Student: How can a small helical binder grip a site made largely of loops, where exposed backbone and charged side chains lie beside greasy patches?

Tutor: It has to pair the polar groups while covering the nonpolar ones. Here that site belongs to a TerD domain-containing protein from a Deltaproteobacteria bacterium. All structures and binding changes we discuss are computed, not measured.

Student: The target sequence is MRRVATLLFFAFAARGAAESLHTEAAGIRFAVPRDWSRVPAPSDVRAAQYRIPRAAGDGEDGELVLFFFGKGQGGSAEDNLTRWYAQFTRPDGRASRDAATVTSRTVRGLRITAVDLPGTYLGGTPGSAPRPGFRLLAAVVEGEGGPWFFKAVGPSATIGAAKPGFEALLDSLQPHP

The starting 63-residue minibinder is MDVRNGSPRRKVAVLVFLFRRARRRRGLDRRAARREAFRVASLDFGMIADDLDRLSGAFRRAV

A model of the two together, with the target as the first chain:
Amino acid sequence: MRRVATLLFFAFAARGAAESLHTEAAGIRFAVPRDWSRVPAPSDVRAAQYRIPRAAGDGEDGELVLFFFGKGQGGSAEDNLTRWYAQFTRPDGRASRDAATVTSRTVRGLRITAVDLPGTYLGGTPGSAPRPGFRLLAAVVEGEGGPWFFKAVGPSATIGAAKPGFEALLDSLQPHP
Amino acid sequence: MDVRNGSPRRKVAVLVFLFRRARRRRGLDRRAARREAFRVASLDFGMIADDLDRLSGAFRRAV
């Protein structure tokens, strides 16, 4: 029983990487899962925007946005983590930072600070109702031509299912001269 | 990028940034670039109508 489940898991994980499309925006190349559809960005500070298909039982799709404010613009990794923390509250009233998992990696000379943050989402259009049961996966990407900011947000199950694809996207990052 | 809890100076800095970007990248005239800066500040930076009303004078002086 365990041996069969293990083999299926490894085979599926290997195929997941082959199911992505390579693309580029704002001087950075990245791979996006094929089932995340590109949509028109509503502002030019959003270099690219994708719909993340909802998991069964969720009432809305997730969203991935690539923000680019210009070379050297957008603030530090800590500035952006602080801003993302401010977009969430916790049902127990504790600081949203205490629910965050922050990781770092370097990929092809790019320094990546990533955050995984669950909670009640206050962001989106000002005045919109808080959204409980949400999750953010975001990254600050620093290096030549940057910084770049990836933000994936949506219902918790949807973003949980999207996490392998988001991590693969980060591992695919490449500067584009 | 959300600045809803930011200082008035930080909010004006975002508006100036968005105005200059709209002028440079889209060639908008000054009036259109101000409108675009307010639109994007609301959409992507979490500024509410009351913020934009309060900061209008300081923003105009800065651009």

Would swapping this running best for D2->S + I48->T improve our hit?

Tutor: No, a large setback is predicted. Binder loop residue D2 has no steady target contact, and I48, also in a loop, only grazes target P126. The variant cannot be placed reliably, and such faint contacts don't explain why.

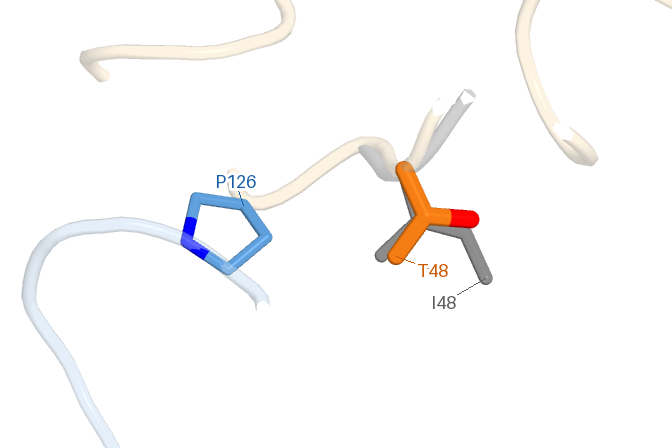
I48->T is overlaid on the earlier pose near target P126, with the old side chain gray, the new one orange and target residues blue. The close-ups each come from a single predicted structure, whose polar contacts are dashed; some don't hold up in repeat predictions, and the text doesn't count them.

Student: Is complex formation favoured or disfavoured by R30->Y + I48->T?

Tutor: Strongly disfavoured in the model, with no dependable pose. Binder R30, in helix 2, has no lasting target contact to lose. I48->T again trades a greasy side chain for a smaller polar one, but neither edit is isolated.

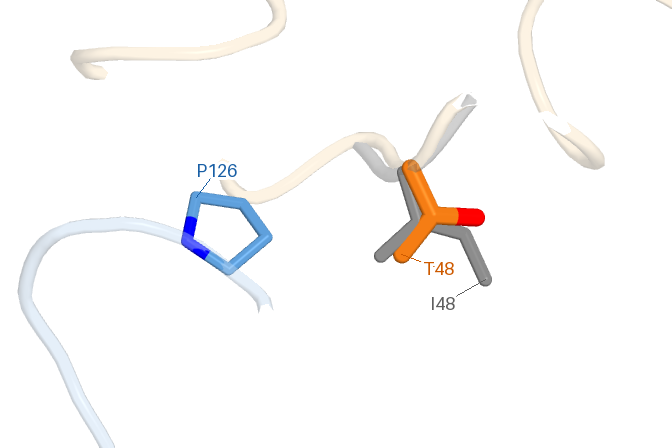
I48->T is overlaid on the earlier pose beside target P126.

Student: Is R39->Y + M47->F harmful or helpful to the complex?

Tutor: Very harmful, by prediction, and the pose becomes uncertain. Binder R39, in helix 2, hydrogen-bonds to the backbone of target P42, while loop residue M47 brushes target P126. Tyrosine may not reproduce arginine's reach, though the rigid phenylalanine could also be responsible.

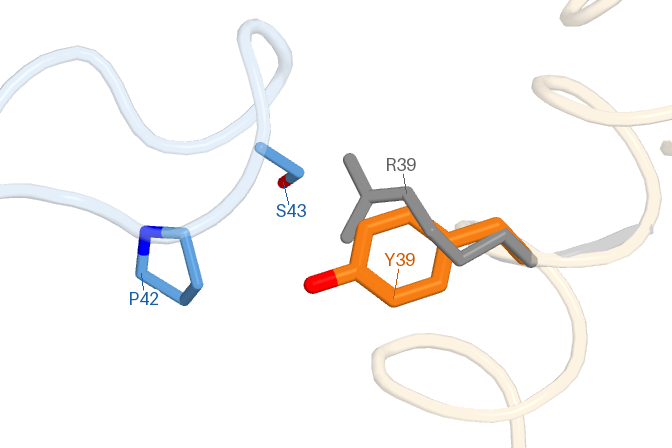
R39->Y is overlaid on the earlier pose near target P42 and S43.

Student: What is the expected outcome of R26->Q + I48->T?

Tutor: Binding is likely impaired, though less drastically. Binder R26, in helix 1, only skims target D44. Glutamine removes a positive charge near that acid, but with both edits present and no trustworthy pose, the cause stays open.

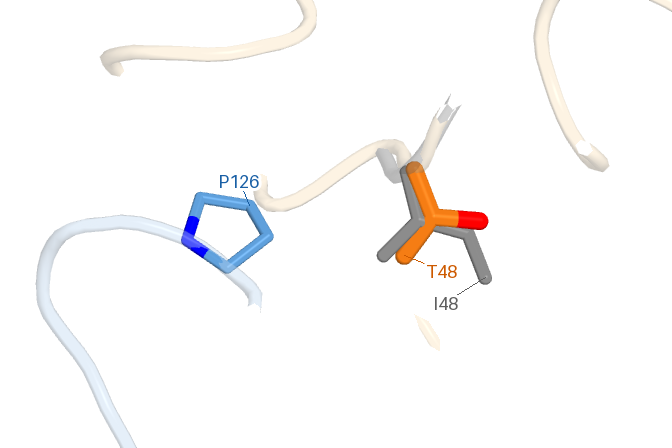
I48->T is overlaid on the earlier pose next to target P126.

Student: Which binds more strongly, L18->Y + I48->T or the running best?

Tutor: The running best, by a wide predicted margin. Binder L18, in helix 1, lightly touches target V45. A bulkier tyrosine might crowd that spot, but the variant has no settled pose to inspect. We still hold the starting design.

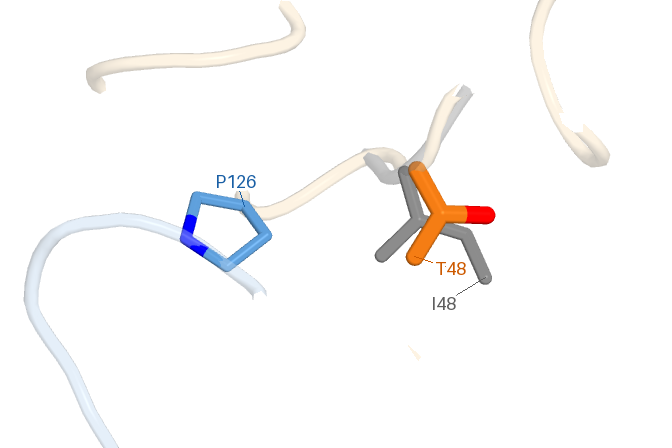
I48->T is overlaid on the earlier pose by target P126.

Student: Is it true that R10->E would leave binding unaffected?

Tutor: No, predicted binding rises, and this becomes the running best. Neither side chain at this helix 1 position contacts the target steadily, but binder D2 gains a hydrogen bond to target Q87. Reversing a charge on this arginine-rich binder may ease repulsion, within itself or with the target.

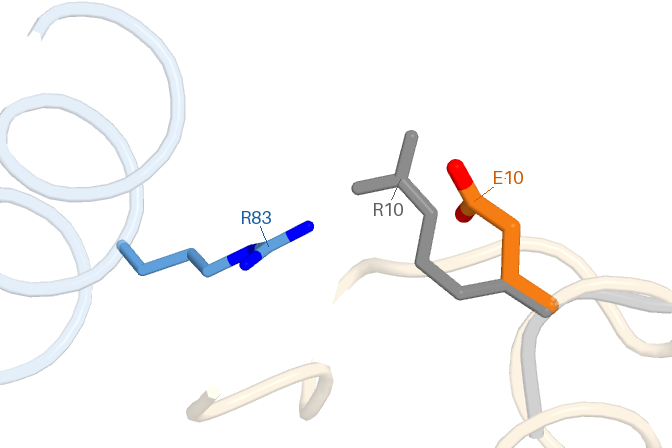
R10->E is shown with target R83.

Student: Would adopting R39->F + D44->N improve our hit?

Tutor: No, the model gives a major setback and no reliable pose. Binder D44, in helix 2, forms a salt bridge with target R46, hydrogen-bonds to target S43 and rests against target V45 and F67. Asparagine keeps the size but loses the charge, while phenylalanine cannot supply R39's backbone bond. Either loss could matter.

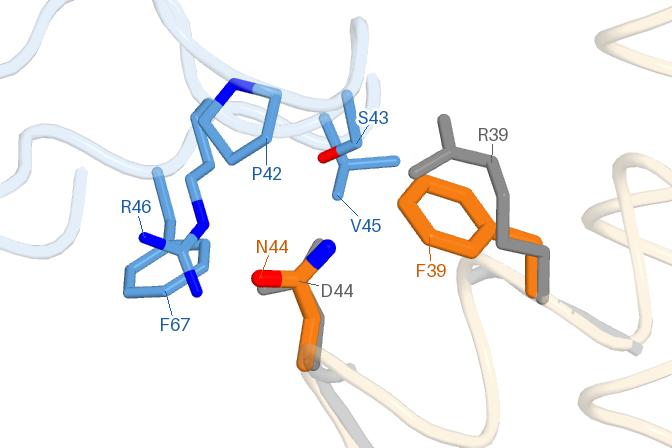
R39->F + D44->N is overlaid on the earlier pose by target P42, S43, V45, R46 and F67.

Student: Does R21->E + D44->Q favour or disfavour complex formation?

Tutor: It is predicted to disfavour it heavily, leaving no clear pose. Binder R21, in helix 1, forms a salt bridge with target D44, bonds to the backbone of target D44 and F69, and lies against target V45. Glutamate would set acid against acid, while glutamine at binder 44 gives up the charge pairing with target R46. Both plausibly contribute.

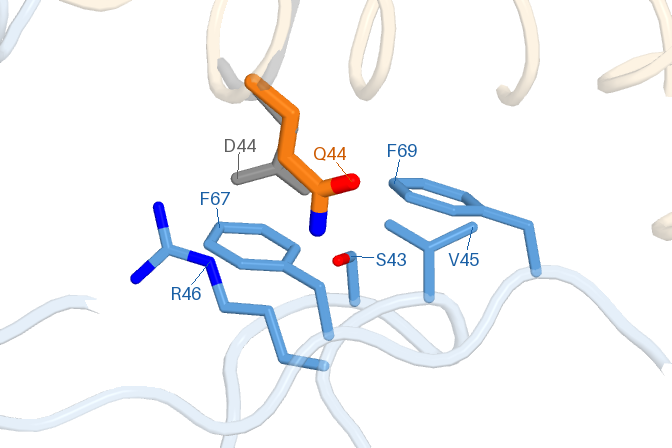
D44->Q is overlaid on the earlier pose near target S43, V45, R46, F67 and F69.

Student: Is R26->Q + D53->E harmful or helpful?

Tutor: Helpful, according to the prediction, so both edits carry forward. Binder Q26 skims target D44 as arginine did, and position 53, in helix 3, has no steady contact either way. Binder R21 exchanges its backbone bond to target D44 for one to target F68, and binder R25 now nestles against target D44. That suggests a subtle reseating, which neither edit can claim alone.

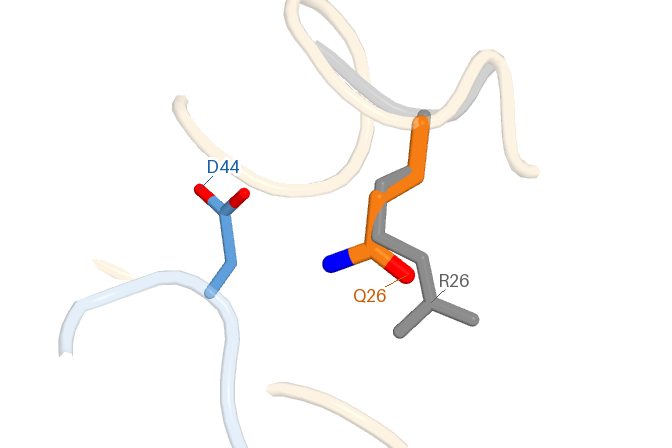
R26->Q is shown beside target D44.

Student: What should we expect from L43->M?

Tutor: Binding is likely much impaired. Binder L43, in helix 2, sits against target P42, and with methionine no convincing pose emerges. Both side chains are hydrophobic, so this lone edit suggests that leucine's branched shape matters.

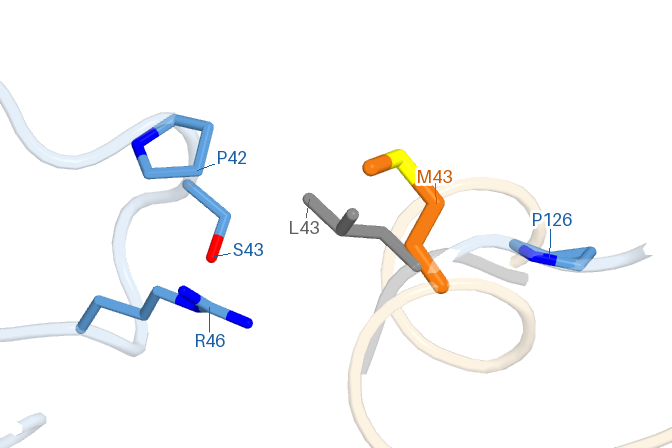
L43->M is shown among target P42, S43, R46 and P126.

Student: How does R39->H + D44->S rank against the running best?

Tutor: The running best is predicted to bind far more strongly, and the variant's placement is unresolved. Histidine may be too short for the bond to target P42's backbone, and serine cannot form a salt bridge with target R46. Their separate costs remain unknown.

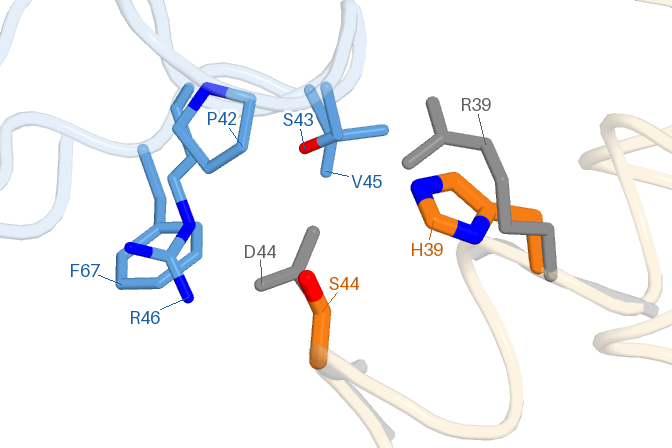
R39->H + D44->S is overlaid on the earlier pose by target P42, S43, V45, R46 and F67.

Student: Would R31->E + I48->T leave binding unaffected?

Tutor: No, computed binding rises, and we keep both. Binder position 31, in helix 2, stays without steady contact. T48 grazes target P126, which I48 does not steadily touch in the preceding design, and binder R4 now leans on target L122. So threonine is acceptable here despite the earlier setbacks, though the gain could come from the charge reversal.

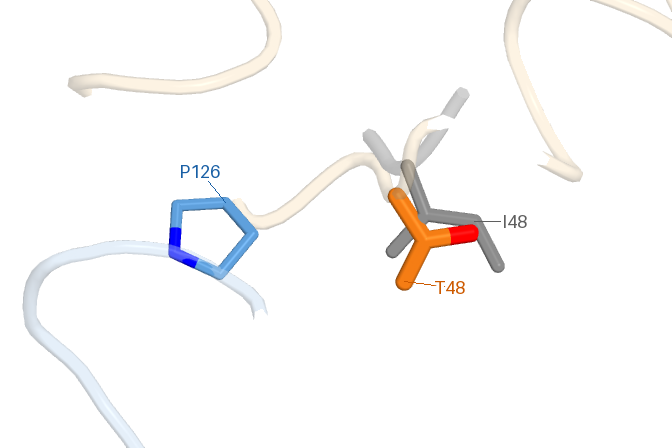
I48->T is shown near target P126.

Student: Would switching to R35->E + S42->N improve our hit?

Tutor: Yes, an improvement is predicted, making this the running best. Both positions lie in binder helix 2, and 35 makes no steady contact before or after. S42 only brushes target P126, whereas N42 also brushes target G124 and T125. Binder R4 leaves target L122 and bonds to the backbone of target G123 and G124, while binder L43's backbone bonds to target T125. Better pairing with this loop may explain the gain, though the edits are not separated.

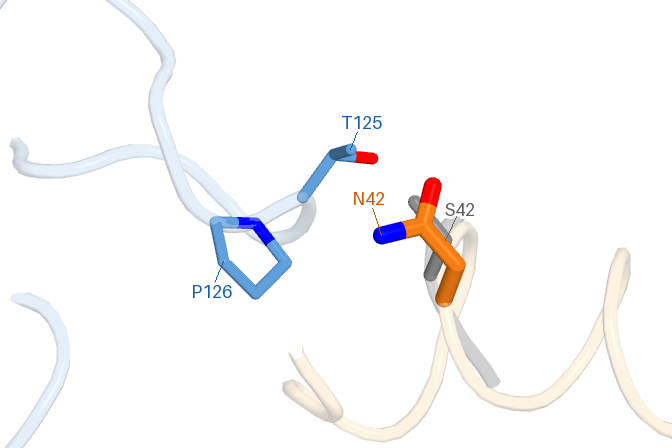
S42->N is shown beside target T125 and P126.

Student: Is complex formation favoured or disfavoured by F45->P + T48->I?

Tutor: Sharply disfavoured in the prediction, with no secure pose. In the binder's loop, F45 covers target V45 and F69, and T48 now rests on target P126. Proline removes the aromatic surface and constrains the backbone. That makes it the likelier cause, since earlier designs accommodate I48, but this is an inference.

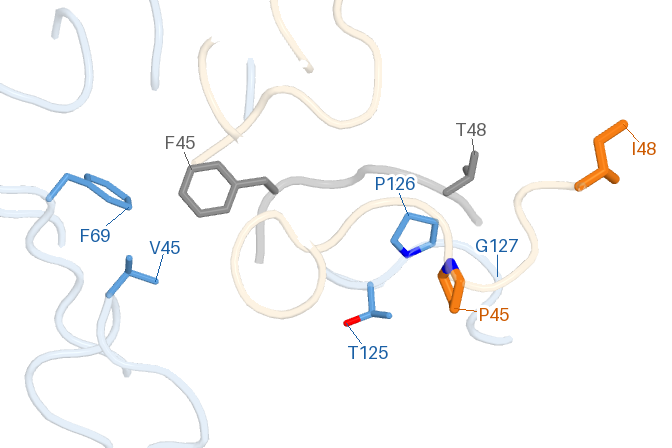
F45->P + T48->I is overlaid on the earlier pose near target V45, F69, T125, P126 and G127.

Student: Does L43->F + D44->E harm or help the complex?

Tutor: It harms it greatly in the model, and the pose is unreliable. Phenylalanine adds bulk where binder L43 meets target P42 and its backbone bonds to target T125. Glutamate keeps binder D44's charge but extends it, possibly misaligning the contacts with target S43 and R46.

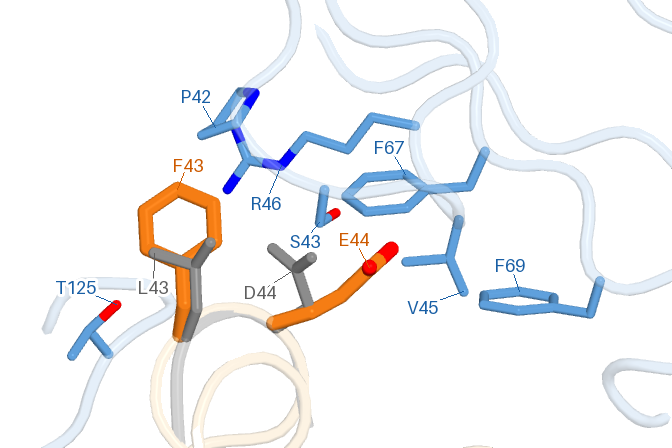
L43->F + D44->E is overlaid on the earlier pose among target P42, S43, V45, R46, F67, F69 and T125.

Student: What is the expected outcome of L43->F alone?

Tutor: Binding is likely far weaker, again without a credible pose. This edit suffices for a large loss, so the previous design says little about glutamate. Together with methionine, it suggests that the space beside target P42 suits leucine's particular shape.

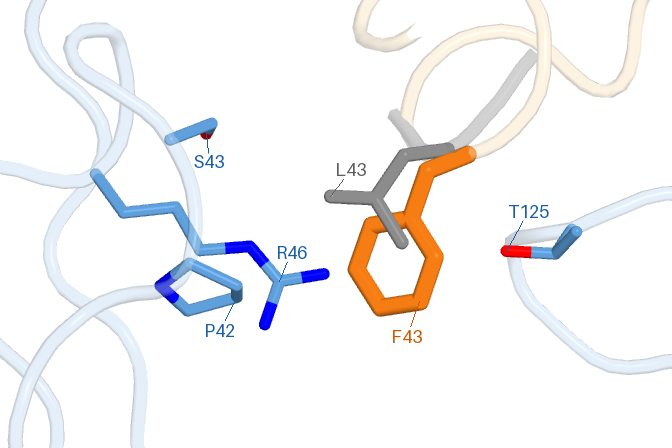
L43->F is overlaid on the earlier pose near target P42, S43, R46 and T125.

Student: Which design is best overall?

Tutor: The one carrying R10->E + R26->Q + R31->E + R35->E + S42->N + I48->T + D53->E. It has a confidently modelled interface and far better predicted binding than the start.

Its sequence is MDVRNGSPREKVAVLVFLFRRARRRQGLDREAAREEAFRVANLDFGMTADDLERLSGAFRRAV

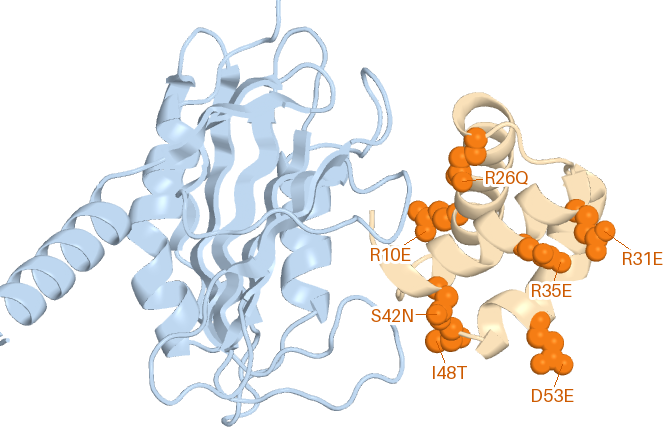
The final complex shows the target in pale blue, the binder in pale orange and the changed side chains as orange spheres.

Student: So what does this target want from a binder?

Tutor: The predictions favour complementary charges around a hydrophobic patch. Binder R21 and R25 pair with target D44, and binder D44 with target R46. Aromatic F17 and F45 cover target F69, while L43 and V40 fit against target P42 and S43, respectively. Arginines at binder 4, 21 and 39 bond to exposed target backbone. At the edges, binder D2 bonds to target Q87 and T48 rests on target P126.

The predictions also favour less positive charge outside that core, since every accepted design removes an arginine with little or no target contact, though only R10->E does so alone. They argue most directly against methionine or phenylalanine at binder 43. Replacing binder R21, R39, D44 or F45 also looks risky, but that evidence comes only from paired edits.